User: The target is a DNA-binding transcriptional regulator of the MarR family. Where does this 63-residue minibinder sit on it?

Target: MELHDCMNFLLSVSQNKVFKHFSKLLQEYKLTPAQYGVLNCLWQDGALSPKQIGALLHLEAPTVSGILDRMQKADLIERSIDENSRRNVWVIPTEKANAMKDPIEKVTQQLNTVVLKDLADDETLVLKKALTTIITSDFHEDV

Starting binder: DDDDLVGDIKDIIEQRARKIKDPEDAKKYAIEQINMYLKGYGASPKTRKQMEKALKEVLKKLQ

In silico complex, binder last:
């Protein structure tokens, strides 16, 4: 199989290229792509538990914990304990984070414009559907 | 400057590498991923040093 026909190669190079550009655009706000992902979840769905955030971002608990710890130190999120259950933790964005919402929405629109500029609208639609299908597909990996 | 970015990359690469059954393949994956971030990101000397430290920490955990 030629390397340029290998899905792992195509996705890895594409992801790295998009990640580089997004990280650069986010530098002004001292925000990482992963931290944006957390904030986007909170802005869309409201307060979420770390477990819910992990499910939405396809991240495991230790990874989510590390990202949230750094965000709390940067005053981007707060954690609160559910009054009805001391084991439930809810994550909410801070006022600092909420002030970034509109500018960050423009940044993500700028990113998508750059990333998709050489694709026709129908190619973009097919690409998004194909990537979503891959994300939700079961590869029958048990371990 | 880039401490959070390095931390997030480290944690995500470690998570993905742990799913690779063969320890040598897991280490190879982590090396390849960190190198791709360094090449594509155009990191400052400070960030490059932080990413190299992060790689060493990940490799230590994949033994």
């Amino acid at each position: 199989m030629e390397l340029h026909d290998c899905m792992n190669f195509l996705l890895s190079v594409s992801q790295n290229k998009v990640f580089k550009h997004f990280s650069k655009l986010l530098q002004e706000y001292k925000l990482t792509p992963a931290q944006y992902g957390v904030l986007n979840c909170l802005w869309q769905d409201g307060a979420l538990s770390p477990k819910q955030i992990g499910a939405l971002l396809h991240l495991e608990a230790p990874t989510v914990s590390g990202i949230l710890d750094r965000m709390q130190k940067a005053d981007l999120i707060e954690r609160s304990i559910d009054e009805n259950s001391r084991r439930n933790v809810w994550v909410i964005p801070t006022e600092k984070a909420n002030a970034m919402k509109d500018p960050i929405e423009k940044v993500t629109q700028q990113l998508n414009t750059v990333v998709l500029k050489d694709l026709a609208d129908d190619e973009t639609l097919v690409l998004k559907k194909a990537l979503t299908t891959i994300i939700t597909s079961d590869f029958h990996e048990d371990v | 400057d880039d401490d959070d970015l390095v931390g997030d990359i480290k944690d995500i690469i470690e998570q993905r590498a742990r799913k690779i059954k063969d320890p040598e393949d897991a280490k190879k994956y982590a090396i390849e991923q960190i190198n791709m971030y360094l090449k594509g990101y155009g990191a400052s000397p400070k960030t490059r040093k932080q990413m190299e430290k992060a790689l060493k920490e990940v490799l230590k955990k994949l033994q």

Advisor: It covers a mostly helical site, where the target's Phe19 offers an aromatic surface among polar and charged residues such as Asn16, Thr32, Glu60 and Arg70. The binder faces it with helices 1 and 2 and the following loop. All structures and outcomes here are computed rather than measured, with each verdict on binding predicted from a modeled interface score.

User: How does a design with D8L and K19E, both in helix 1, fare?

Advisor: It is computed to be strongly unfavorable. The binder's Asp8 hydrogen-bonds to target Thr32 and forms a salt bridge with Arg70, while its Lys19 pairs with target Glu60. The variant cannot be placed reliably, but leucine has no charge to offer and glutamate would probably repel Glu60.

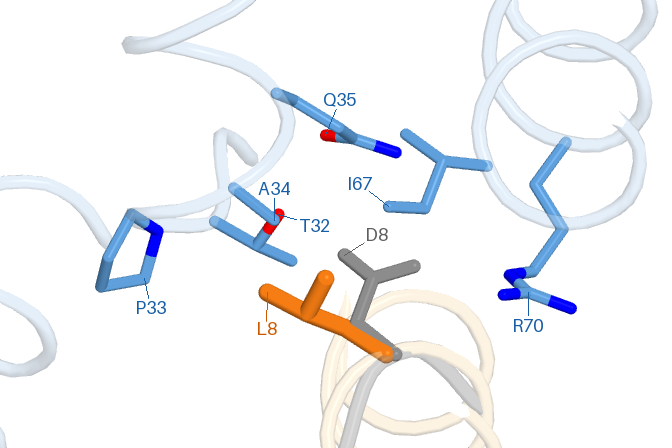
D8L is overlaid on the parent's pose near target Thr32 and Arg70, with the old side chain gray, the new one orange and target residues blue. These views use one predicted model apiece and draw its polar contacts as dashes; the text goes by what most predictions agree on, which may be fewer bonds.

User: What about L5V with Y37H?

Advisor: That pair is inferior by the score. Binder Leu5 in helix 1 and Tyr37 in helix 2 both rest against target Phe19. Smaller side chains may cover that ring less well, though the new pose is too uncertain to tell.

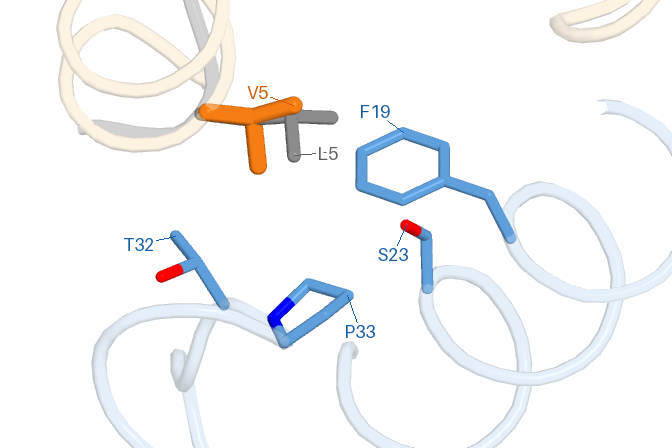
L5V is shown beside target Phe19 and Thr32.

User: And L5Q with I9R?

Advisor: The score ranks this design far inferior. Binder Leu5 and Ile9 give target Phe19 hydrophobic partners from helix 1. No dependable pose emerges, plausibly because polar and charged replacements are costly to bury there.

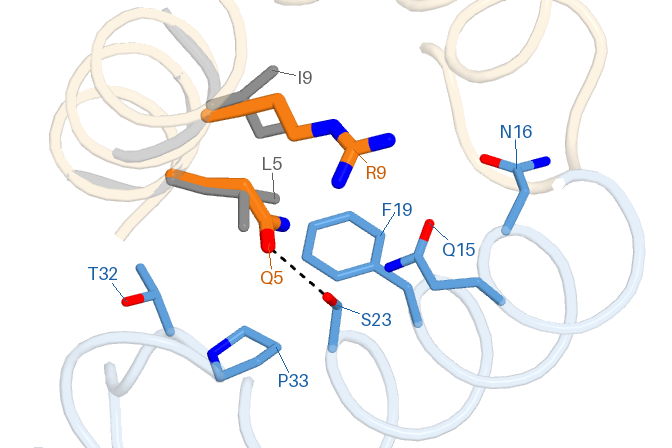
L5Q and I9R appear with target Asn16, Phe19 and Thr32.

User: What do G7A and R18K do in helix 1?

Advisor: Together they are computed to be neutral, so the parent sequence, the best so far, is still the starting one. Binder Gly7 has a backbone hydrogen bond to target Arg70, whereas alanine leans against that residue, perhaps an even trade. Neither residue at binder position 18 keeps in contact with the target.

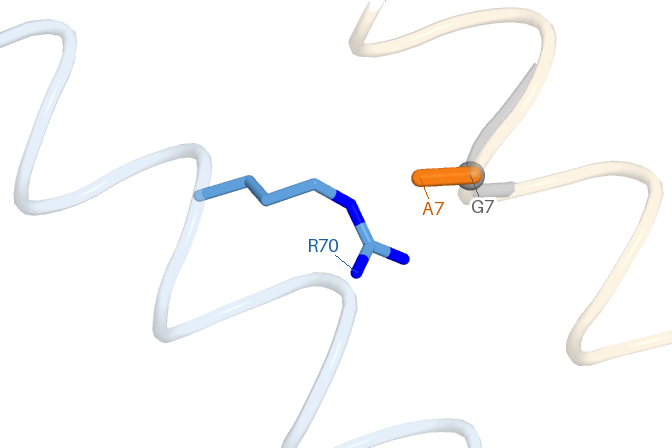
G7A is drawn next to target Arg70.

User: How about Y37K alone?

Advisor: It is about level by the score and is not kept. Like tyrosine, the binder's lysine lies against target Phe19, and it adds hydrogen bonds to target Gln15 and Asn16. An aromatic ring seems dispensable here.

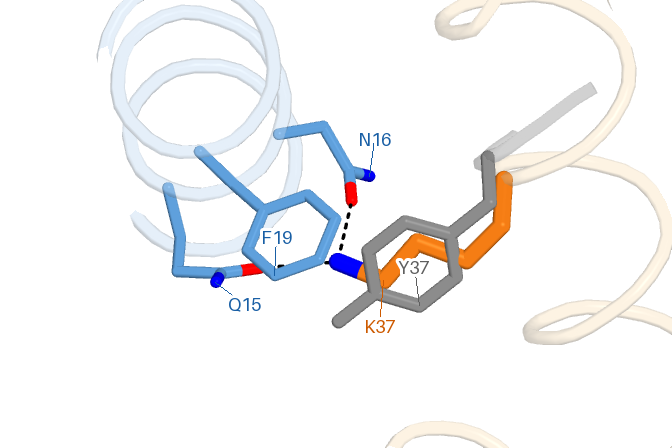
Y37K is shown with target Gln15, Asn16 and Phe19.

User: What if Y37K comes with G40Y, also in helix 2?

Advisor: The combination is computed to be favorable and becomes the parent sequence. Binder Tyr40 retains glycine's backbone hydrogen bond to target Lys20 and adds packing against Asn16 and Lys17, although binder Met36 loses its backbone bond to Asn16. Since Y37K alone is neutral, the gain probably comes from tyrosine covering surface that glycine leaves bare, at least alongside Lys37.

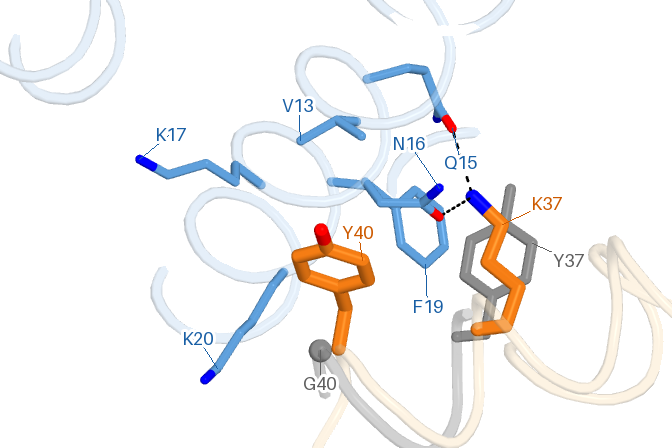
Y37K and G40Y appear among target Asn16, Lys17, Phe19 and Lys20.

User: What follows from D8M and M36N?

Advisor: A far inferior design, by the score, with no trustworthy pose. Methionine cannot reproduce binder Asp8's salt bridge to target Arg70, and asparagine may not match Met36's reach from helix 2 to target Ser12. Either could be responsible.

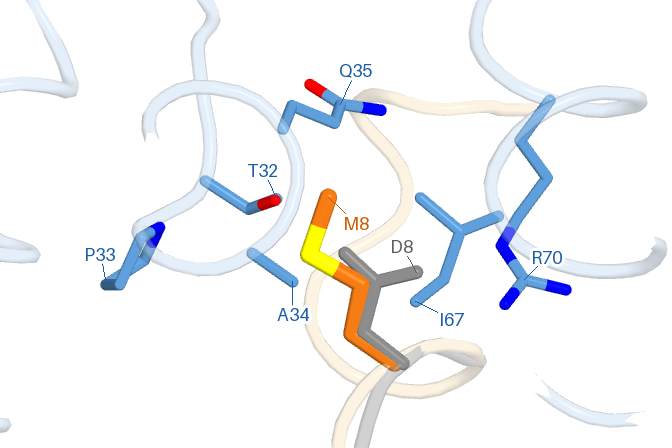
D8M is laid onto the parent's pose near target Thr32, Ala34 and Arg70.

User: And D8F with K37E?

Advisor: These are computed to be highly unfavorable, and the binder's placement is uncertain. Phenylalanine lacks the carboxylate that binder Asp8 presents to target Thr32 and Arg70. Glutamate may also be a poor substitute for binder Lys37 against target Phe19.

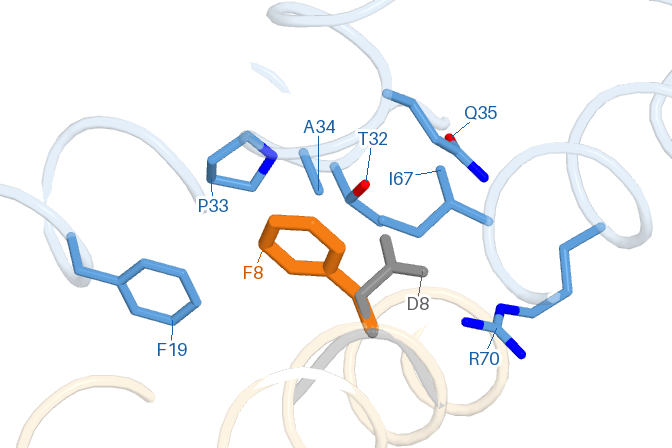
D8F is superimposed on the parent's pose, with target Phe19, Thr32 and Arg70.

User: Does E57K, in helix 3, matter?

Advisor: The score is essentially unchanged, and the parent sequence stays. Neither side chain has a lasting target contact, which may be why the charge reversal is tolerated.

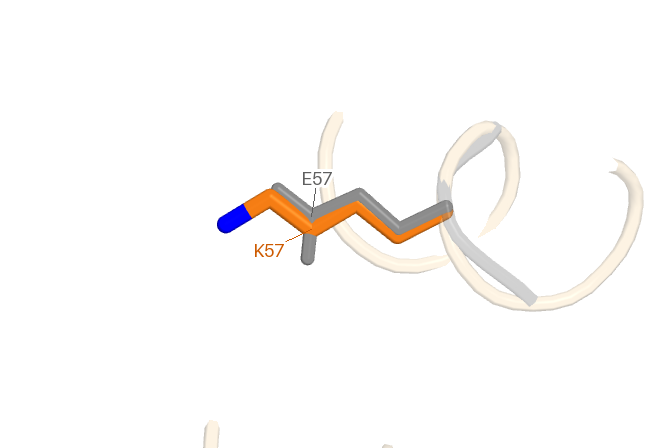
E57K is shown with no target residue close enough to draw.

User: How do D8W and Y40S fare?

Advisor: They are markedly inferior by the score. The model finds no reliable arrangement, but tryptophan puts uncharged bulk where binder Asp8 meets target Arg70, and serine is probably too short to replace binder Tyr40 against target Asn16 and Lys17.

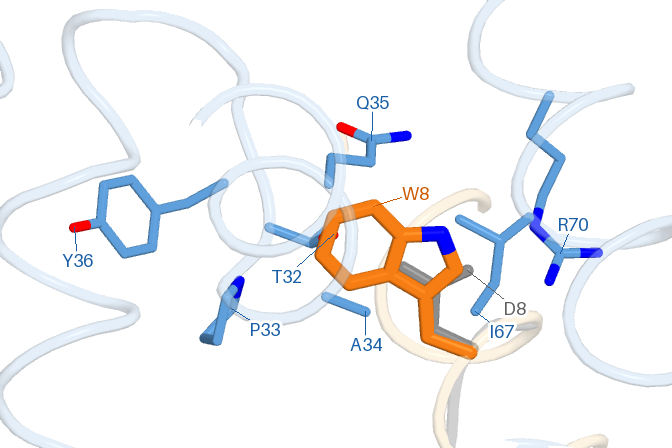
D8W is placed on the parent's pose beside target Thr32, Tyr36 and Arg70.

User: What about D3S, early in helix 1?

Advisor: This mutation is computed to be favorable and is carried forward. Neither aspartate nor serine steadily touches the target, so the contacts do not explain the gain.

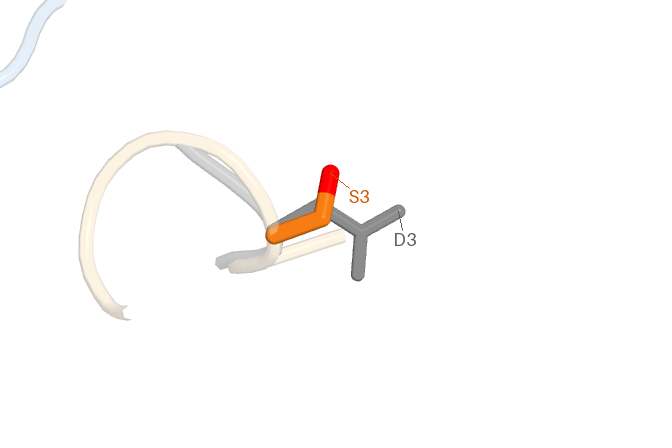
D3S appears with no target residue within drawing range.

User: And I9L with the loop mutation G42D?

Advisor: Superior by the score, this design becomes the parent sequence. Binder Leu9 meets target Phe19 as isoleucine does. Binder Asp42 grazes target Lys20 and Lys24, where glycine has no steady contact, and binder Tyr41 gains packing against Lys24. A better hydrophobic fit or an acid near two lysines could each help.

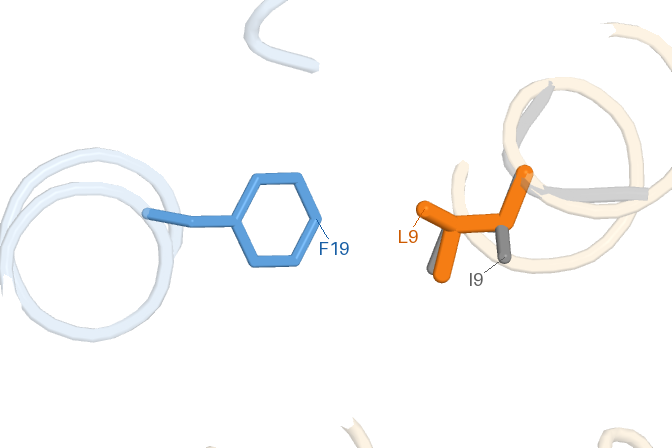
I9L is shown against target Phe19.

User: What happens with G7Q and Y41S?

Advisor: The pair is computed to be very unfavorable. In the binder's loop, Tyr41 lies along target Lys20, Ser23 and Lys24 and hydrogen-bonds to Gln27, while serine only brushes Lys20. Binder Gln7 swaps a backbone bond to target Arg70 for packing, and binder Asp11 loses target Thr63. Binder Asp42 gains a salt bridge to Lys20, evidently too little to compensate. The missing ring is a likely cause, though not isolated.

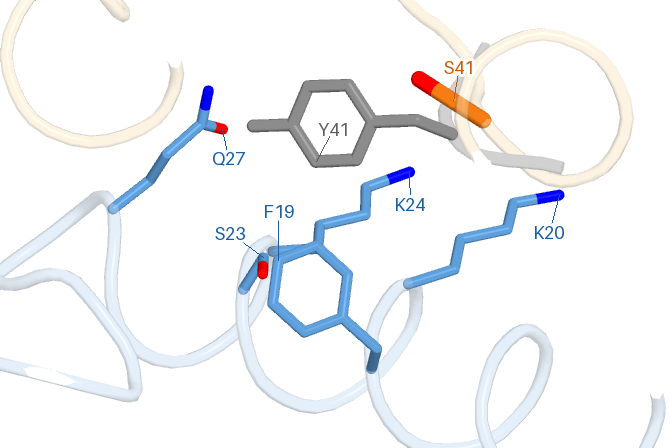
Y41S is drawn with target Lys20, Ser23, Lys24 and Gln27.

User: How about Q15E in helix 1 with V58I in helix 3?

Advisor: The result is superior by the score, and both join the parent sequence. Like glutamine, binder Glu15 sits against target Leu59 and Glu60 and hydrogen-bonds to Thr63 and the Glu60 backbone, but it brings two negative charges close together. Binder position 58 has no steady contact either way. The contacts leave this gain unexplained.

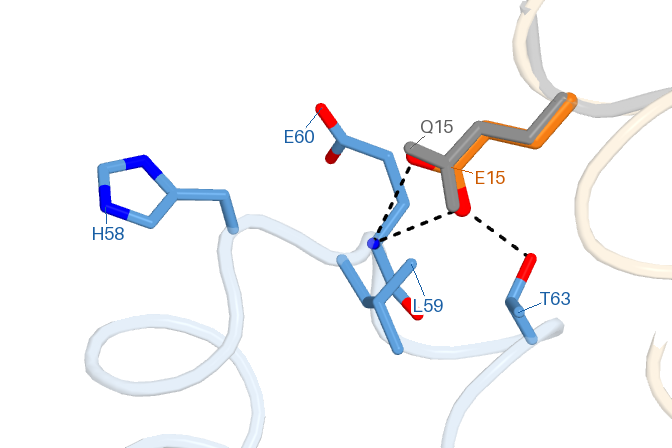
Q15E appears beside target Leu59, Glu60 and Thr63.

User: What if D2S accompanies the reversal E15Q?

Advisor: That is computed to be sharply unfavorable. In the parent sequence, Asp2 in the binder's opening loop hydrogen-bonds to target Gln27, and serine loses this link. Binder Gln15 keeps glutamate's packing and hydrogen bonds, but binder Tyr41 comes away from target Lys20 and Lys24. The two mutations' effects cannot be separated.

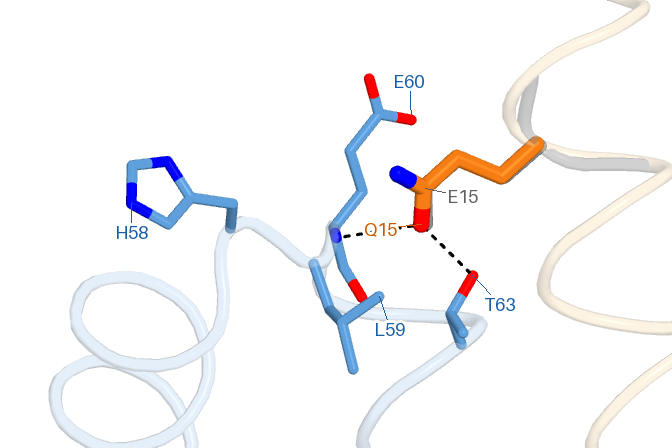
E15Q is shown near target His58, Leu59, Glu60 and Thr63.

User: And D4Y by itself, in helix 1?

Advisor: By the score, it is inferior. Binder Asp4 hydrogen-bonds to target Gln35 and rests on Arg70, whereas tyrosine lies against target Lys30, Leu31 and Thr32. Binder Asp8 picks up the Gln35 bond, but the binder's Asp2, Leu5 and Asp8 lose target Gln27, Phe19 and Ala34, respectively. The ring seems to unsettle its neighbors.

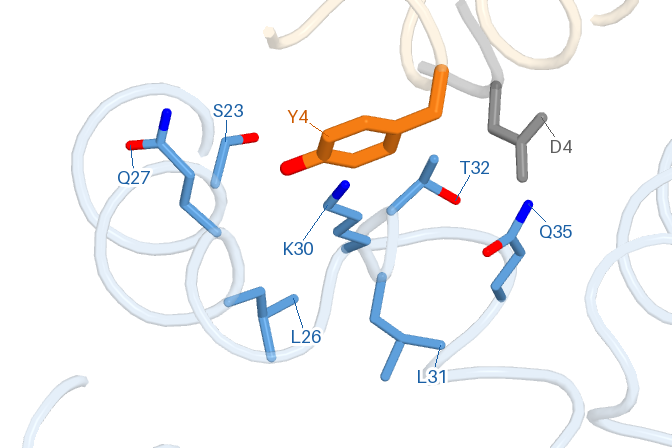
D4Y is drawn among target Lys30, Leu31, Thr32 and Gln35.

User: What do D4N and L9Y give?

Advisor: A design computed to be strongly unfavorable. Binder Asn4 loses the hydrogen bond to target Gln35 and only skims it, Thr32 and Arg70. Binder Tyr9 gives up leucine's contact with target Phe19 and finds no steady replacement. Lost charge, excess bulk or both may be at fault.

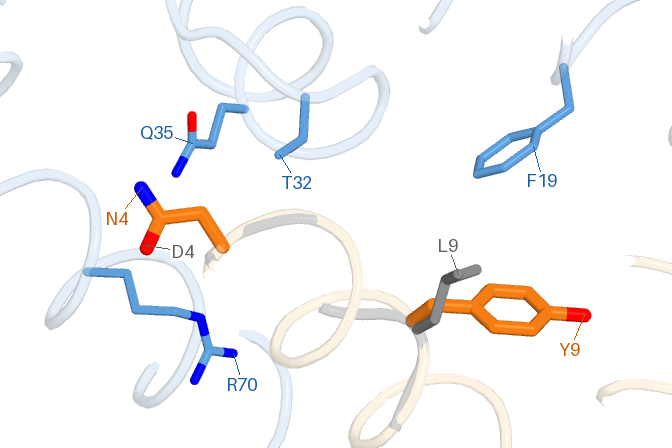
D4N and L9Y appear with target Phe19, Thr32, Gln35 and Arg70.

User: Which design is best overall?

Advisor: The one carrying D3S, I9L, Q15E, Y37K, G40Y, G42D and V58I. It is far superior to the start by the score, and its interface is confidently predicted.

Final binder: DDSDLVGDLKDIIEERARKIKDPEDAKKYAIEQINMKLKYYDASPKTRKQMEKALKEILKKLQ

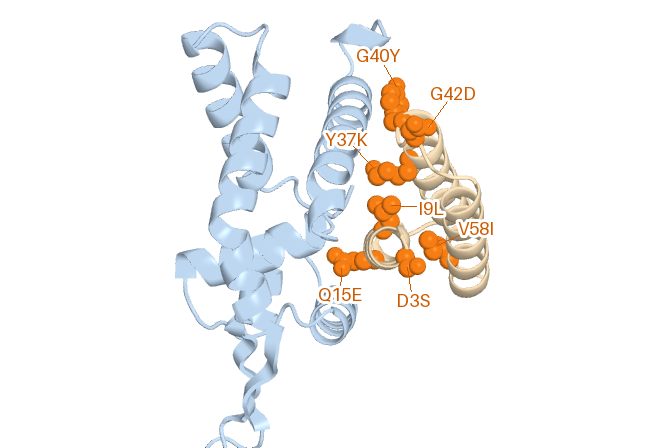
The whole final complex shows the target in pale blue and the binder in pale orange, with side chains that differ from the start as orange spheres.

User: So what does this target want from a binder?

Advisor: The predictions favor aspartates at binder positions 4, 8 and 11 around target Arg70, and aliphatic residues such as leucine at 5 and 9 against target Phe19, with lysine or tyrosine at 37. They also favor tyrosines at binder positions 40 and 41, along the target helix spanning Asn16 to Gln27. In the best model, binder Asp2 reaches target Gln27, binder Met36 covers target Ser12, and binder Glu15 and Lys19 meet the target loop at Glu60.

They disfavor tyrosine at binder position 4. From paired mutations only, they also argue against hydrophobic replacements for Asp8, smaller or polar residues at 5, arginine or tyrosine at 9, and serine at 2 or 41.